A glutamate projected from the helix at the centre of this site, with a loop to one side and a hydrophobic strand running alongside. The target was a putative pre-16S rRNA nuclease from Armatimonas, possibly one domain of it, and the binder was a nanobody. Every structure and binding outcome here was computed, not measured.

Target: MRLLGVDLGTKRIGIAVTDELGFGAYPRTTLARARSRAEDIAAILAWAEREAAEAIVIGLPLSFQGTKNDWTLHCERFAAALGESTALPIILQDEFLSSQEAQADLIAAGVSRKRRDAVIDQAAAVRILESYLKSQ

Starting nanobody: QVQLVETGGGLVQPGGSLKLSCAASGSVSSMYASGWYRQAPGKQRELVATMSGDGSTYSEDSVKGRFTISRDNAKNTVYLQMNSLKPEDTAVYYCNAIIKGNSYELYWGQGTQVTVSS

Computed backbone of the complex, before any changes:
């Protein structure tokens, strides 16, 4: 099953994809957040169509800490709007550490800060897909 | 598989009340988050109220103080209590939910009509 991985950030959106059989995950691109949620969703769906994705896996920082996490509410509403705009299944993966792990990997590899910012979101999207595949 | 079904819609006079229900059935381990949306004729679907996984709630300004979202986890059901209804609240109301089965997945209901008219 080909899956599109989405790491939703405040400024950027990381995009990754699995192979057709769902054995591995690969980075694709990093999108800058648009002025509107509708534009962000359209860009994600354009990538889903380009990759022939059969479902979208979006990372969600699942939290039990109450009202302090406005970002979690935003992500839940984004997922709902995305699901309204497509017939593709929307799968939510609990991945609050994926950006931190991606950054640590890139620092260990000596990637510059500017390049790290551009790549971290794609790596986080890859980790979201890998975590989903492993939980299956 | 999971199915969401809304009930409780109908015709009500301005100032009246309705309580909508959205029941999840099928392979439901838990209901993580849920929301209510509405679509008036000729308009786009809009958010009304949500409940996050931690139980915190949000309501749009147009319904704040009048509509209350709640959930019964034992019944896998989310509710929308609608008070002080106005003609502009007339719409098809949809629920959605993020539900854990083998994974967390998003589901939508088919909608229930609410009509506020004299």
């Amino acid at each position: 099953m080909r899956l599109l991985g989405v790491d939703l950030g405040t400024k950027r959106i990381g995009i990754a994809v699995t192979d057709e059989l769902g054995f591995g995950a690969y980075p694709r691109t990093t999108l800058a957040r648009a002025r509107s949620r509708a534009e962000d969703i359209a860009a994600i769906l354009a990538w889903a169509e380009r990759e022939a994705a059969e479902a979208i896996v979006i990372g969600l920082p699942l939290s039990f800490q109450g009202t302090k996490n406005d970002w979690t509410l935003h992500c839940e509403r984004f997922a709902a709007a995305l699901g309204e705009s497509t017939a593709l299944p929307i799968i939510l993966q609990d991945e609050f550490l994926s950006s931190q792990e991606a950054q640590a990997d890139l620092i260990a590899a000596g990637v510059s800060r500017k390049r790290r910012d551009a790549v971290i979101d794609q790596a986080a999207a890859v980790r979201i897909l890998e975590s989903y595949l492993k939980s299956q | 598989q999971v199915q969401l079904v809304e009930t409780g819609g109908g015709l009500v006079q301005p100032g009246g009340s309705l309580k909508l229900s959205c029941a999840a059935s099928g392979s439901v381990s838990s209901m993580y988050a849920s929301g209510w949306y509405r679509q008036a004729p000729g308009k786009q679907r809009e958010l009304v109220a949500t409940m996050s996984g931690d139980g915190s709630t949000y309501s749009e300004d147009s319904v704040k103080g009048r509509f209350t979202i709640s959930r019964d986890n034992a019944k896998n059901t989310v509710y929308l209590q609608m008070n002080s209804l106005k003609p502009e609240d007339t719409a098809v109301y949809y629920c959605n939910a993020i539900i854990k089965g083998n994974s967390y997945e998003l589901y939508w209901g088919q909608g229930t009509q609410v009509t506020v008219s004299s």

Numbering runs sequentially along each chain, without an antibody scheme. Each variant was built on the incumbent, the best design up to that point, and compared with it.

## Variant 1: L106A

Binder L106, in CDR3, lay against target A80 and I90 and made a backbone hydrogen bond with I90. Checked in silico, L106A looked like a large downgrade. The variant could not be placed reliably, but alanine was probably too small to fill the space between helix and strand.

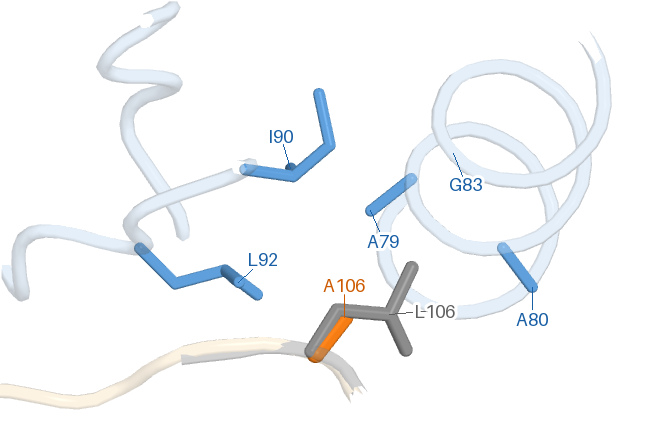
L106A overlaid on the earlier pose near target A80 and I90, with the old side chain gray, the new one orange and target residues blue. Dashes in these pictures mark polar contacts in a single prediction; the text follows the consensus of the predictions, so the two can differ.

## Variant 2: Y104V

Binder Y104, also in CDR3, touched target L62 and L92 and paired its backbone with L92. With Y104V, predicted binding declined. The pose was uncertain; a short, β-branched side chain may have reached those leucines poorly.

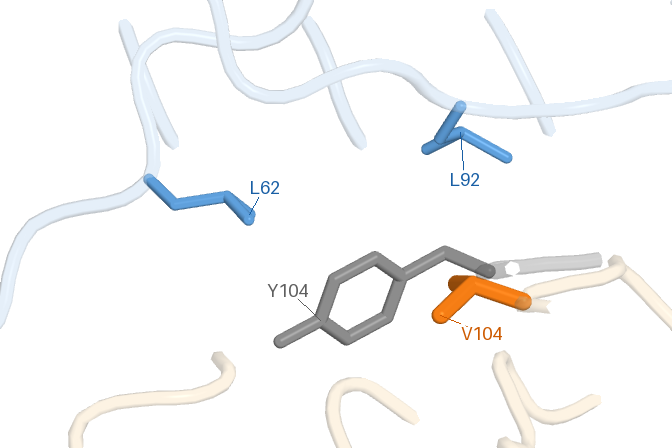
Y104V overlaid on the earlier pose beside target L62 and L92.

## Variant 3: S52G+T57I+S103T

In CDR2, binder S52 hydrogen-bonded to target E76, the central glutamate, while T57 had no steady contact. S103 in CDR3 grazed target I91, Y132 and Q136. With all three replaced, the nanobody was expected to bind worse. No dependable structure emerged, and no single replacement could be blamed.

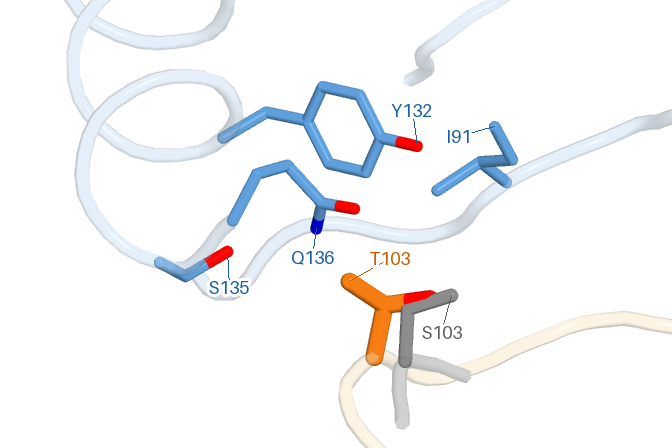
S103T near target I91, Y132 and Q136.

## Variant 4: A33R

Binder A33, in CDR1, only brushed target E76. A33R made the design far superior in predicted binding, and it became the incumbent. The arginine lay against E76 and formed a salt bridge, which probably outweighed its closeness to the like-charged target K68. Binder Y32 and S52 lost their hydrogen bonds to E76, but Y32 gained one to the target L62 backbone, and framework Y37 and L47 gained contacts with target A80 and L73, respectively.

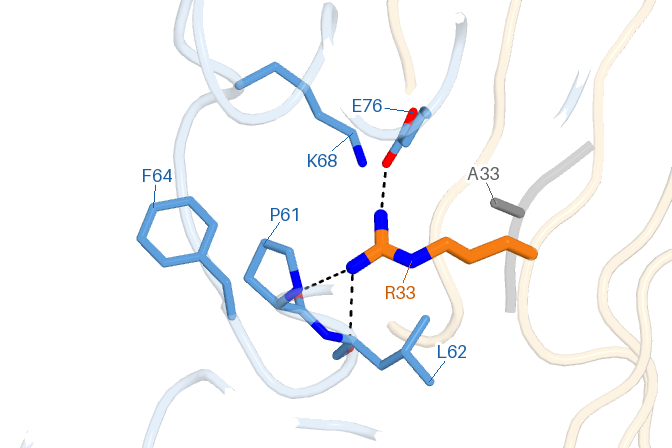
A33R among target L62, F64, K68 and E76.

## Variant 5: E105R

Binder E105, in CDR3, lightly touched the target strand at I90, I91 and L92. With E105R, modelled binding ended up far worse. The arginine skimmed target P89, I90 and L92. Binder L106 lost its packing against I90, and both R33 and S52 lost their interactions with target K68. The long, positive side chain may have disturbed the seating of CDR3.

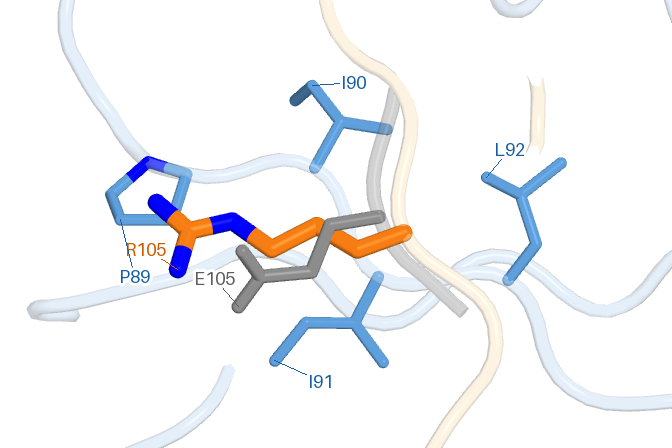
E105R along target P89, I90, I91 and L92.

## Variant 6: D54Y+N96R+S103G

Binder D54 in CDR2 sat at the edge of target Q65, N96 in CDR3 just reached A80, and S103 grazed I91, Y132 and Q136. The predicted effect of replacing them was strongly detrimental. With three changes and no trustworthy pose, the cause stayed unresolved.

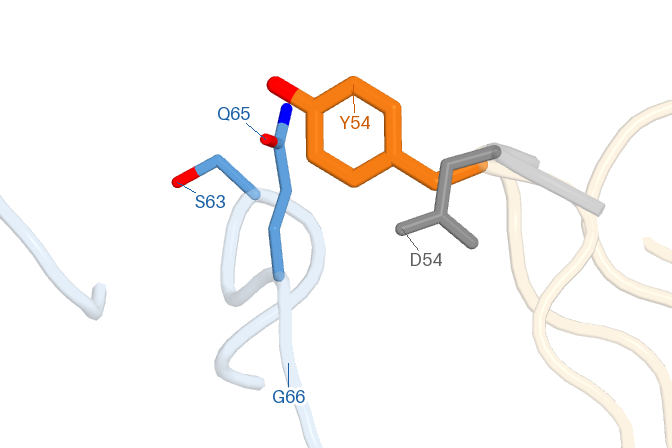
D54Y overlaid on the earlier pose near target S63, Q65 and G66.

## Variant 7: I98T+S103K+Y104F

All three positions were in CDR3. Binder I98 and Y104 rested against target L92, Y104 also met L62, and S103 was peripheral. In silico, the combination looked like a major downgrade and had no settled placement. Threonine may have weakened the hydrophobic cover of L92, but its effect was not isolated.

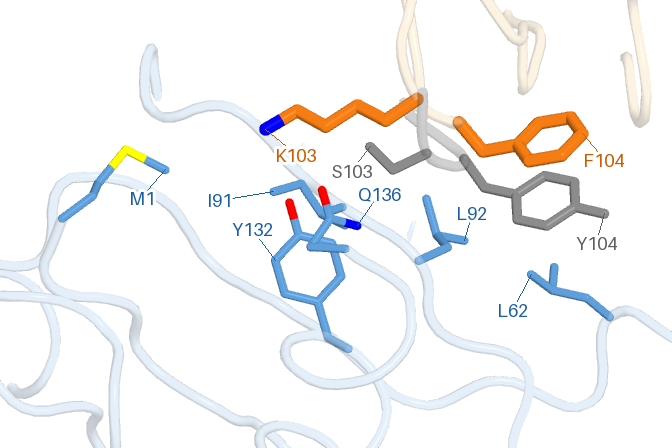
Y104F+S103K overlaid on the earlier pose near target L62, I91, L92 and Y132.

## Variant 8: Y104R

Binder Y104 still contacted target L62 and L92. With Y104R, computed binding fell steeply. The pose was unreliable, though a charged group would plausibly be unwelcome against two leucines.

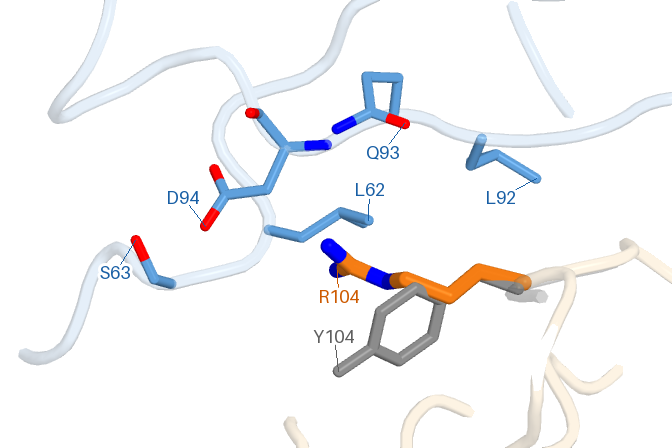
Y104R overlaid on the earlier pose near target L62, L92 and D94.

## Variant 9: R33K

Binder R33 formed the salt bridge with target E76 and lay near K68. With R33K, the nanobody was predicted to bind worse. Lysine kept the same contacts, so they did not explain the decline. Arginine's broader guanidinium group, with more hydrogen-bond donors, may simply have fitted better.

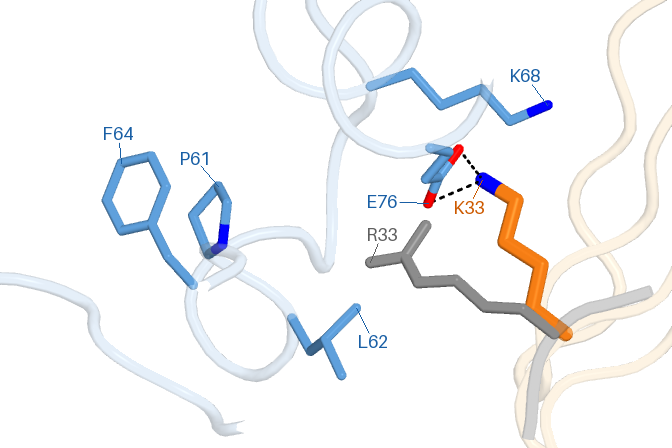
R33K near target F64, K68 and E76.

## Variant 10: S52G

Binder S52 now hydrogen-bonded to target K68. S52G alone made the design superior in predicted binding and was carried forward. Glycine only grazed target Q65 and T67, but binder G53 gained a backbone hydrogen bond with Q65. Binder R33 bonded to the backbones of target Q65 and G66 and was no longer close to K68, while binder L47 lost contact with target L73.

Removing the side chain apparently let the target loop settle against the binder. Variant 3 had included this replacement, but with two others and without R33.

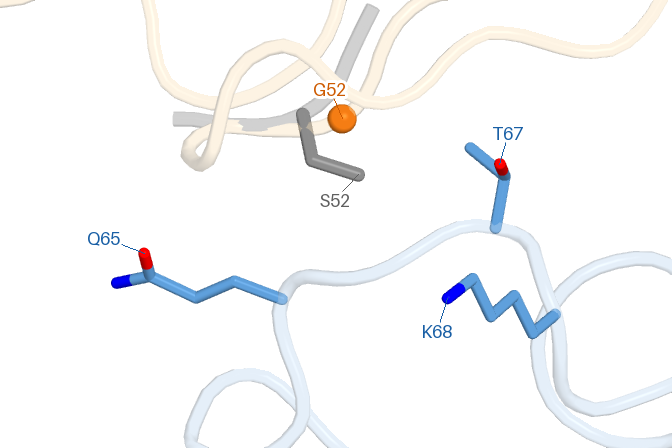
S52G beside target Q65, T67 and K68.

## Variant 11: E105V

In this incumbent, binder E105 leaned against target I91. With E105V, modelled binding ended up about the same, and the incumbent stayed. Valine touched I90, I91 and L92 only lightly. The negative charge thus seemed dispensable, even though arginine had fared badly here.

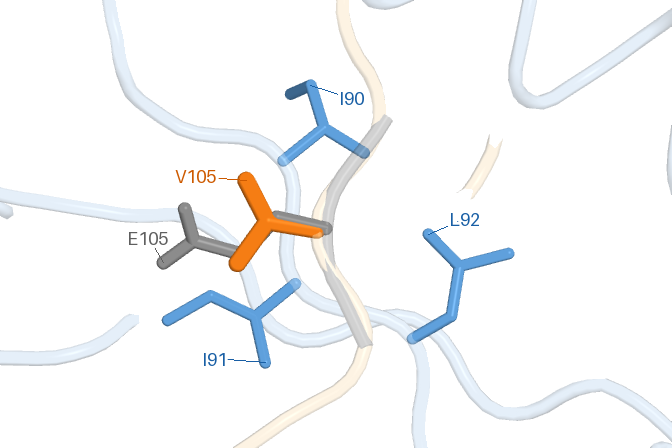
E105V beside target I90, I91 and L92.

## Variant 12: Y104L

Binder Y104 retained its contacts with target L62 and L92. The predicted effect of Y104L was neutral, and it was not adopted. Leucine lost the close packing but kept the backbone hydrogen bond with L92. The ring appeared unnecessary provided the replacement was hydrophobic and preserved that pairing, which valine may not have done.

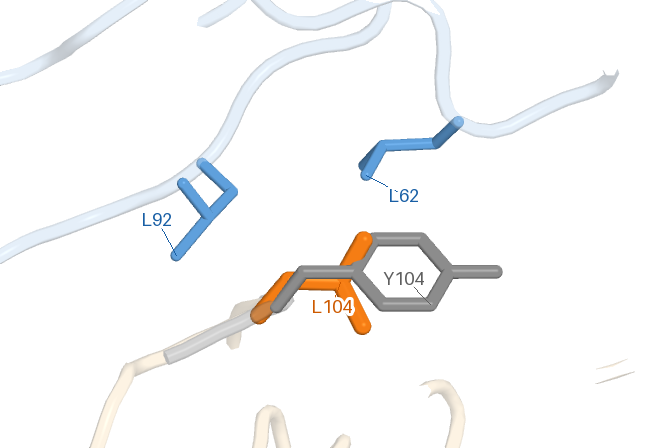
Y104L beside target L62 and L92.

## Variant 13: R33N

Binder R33 linked target E76 to the backbones of Q65 and G66. Checked in silico, R33N looked like a severe downgrade. The complex could not be modelled with confidence, but short, neutral asparagine could form no salt bridge and probably could not span helix and loop.

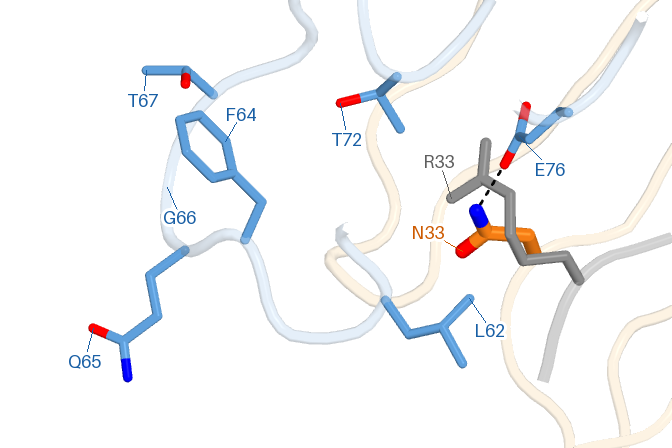
R33N near target Q65, G66 and E76.

## Variant 14: G53A

Binder G53, in CDR2, shared a backbone hydrogen bond with target Q65. G53A left predicted binding essentially unchanged and was not kept. Alanine preserved the bond and added packing against Q65, suggesting that a methyl group fitted but contributed little.

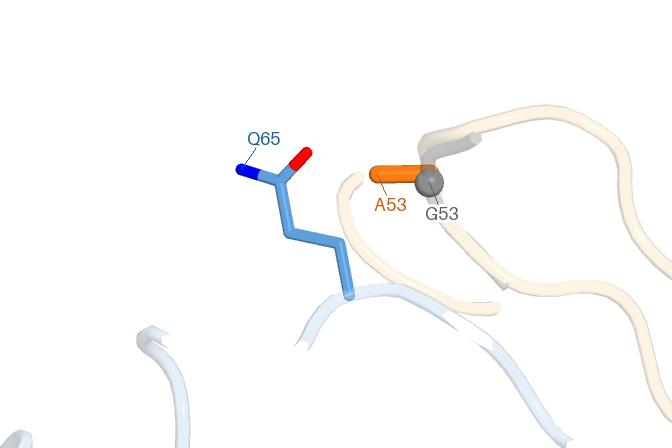
G53A beside target Q65.

## Variant 15: N96L+Y104L+E105V

Binder N96 just reached target A80, Y104 contacted L62 and L92, and E105 met I91. With these replacements, the nanobody was predicted to bind better, and the variant became the incumbent. Binder L96 now pressed against target A80, L104 kept packing and backbone pairing with L92, and V105 skimmed the strand. Binder R33 lost its bond to target Q65, and L106 its packing against A80.

Y104L and E105V had each been neutral alone, so better hydrophobic cover of A80 by L96 was a plausible explanation. N96L was never tried alone, however, and a joint effect remained possible.

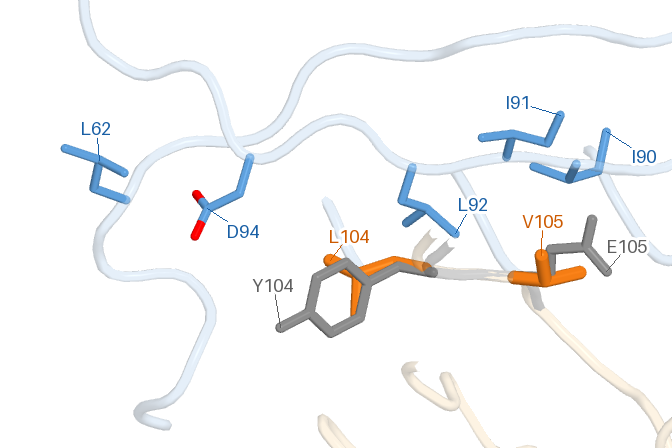
Y104L+E105V near target L62, I90, I91 and L92.

## The best design

The best design overall carried A33R+S52G+N96L+Y104L+E105V. It was predicted to bind far better than the starting nanobody, with a confidently modelled interface.

Final nanobody: QVQLVETGGGLVQPGGSLKLSCAASGSVSSMYRSGWYRQAPGKQRELVATMGGDGSTYSEDSVKGRFTISRDNAKNTVYLQMNSLKPEDTAVYYCLAIIKGNSLVLYWGQGTQVTVSS

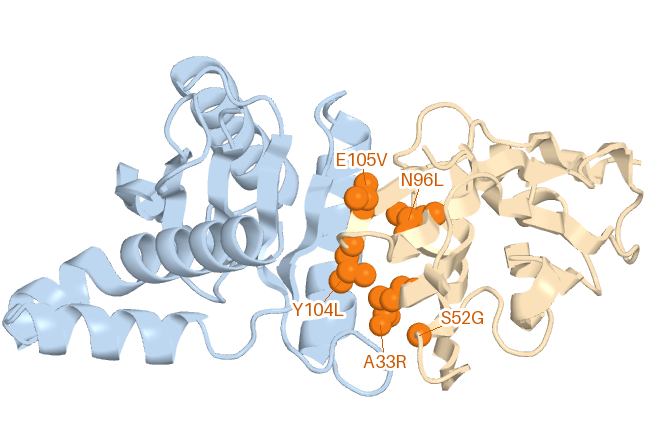
The final complex, with the target pale blue, the binder pale orange and side chains that differ from the start as orange spheres.

## What this target wants

The predictions favored arginine at binder position 33, bridging target E76 and the loop backbone, which it met at F64 and G66 in the final model. Alanine, lysine and asparagine all fared worse. With that arginine present, glycine was preferred to serine at binder position 52, and glycine or alanine served at 53.

Along the target strand, the models favored backbone pairing and hydrophobic side chains: leucine at binder 106 against I90, and tyrosine or leucine at 104 against L92. Binder I98 also covered L92, and L96 covered A80, though neither position was varied alone. The framework contributed too, with binder Y37 and W108 against target A80, and salt bridges from binder R45 and E60 to target E84 and R77, respectively.

The predictions argued against alanine at binder 106, valine or arginine at 104, and arginine at 105, where glutamate and valine were both tolerated.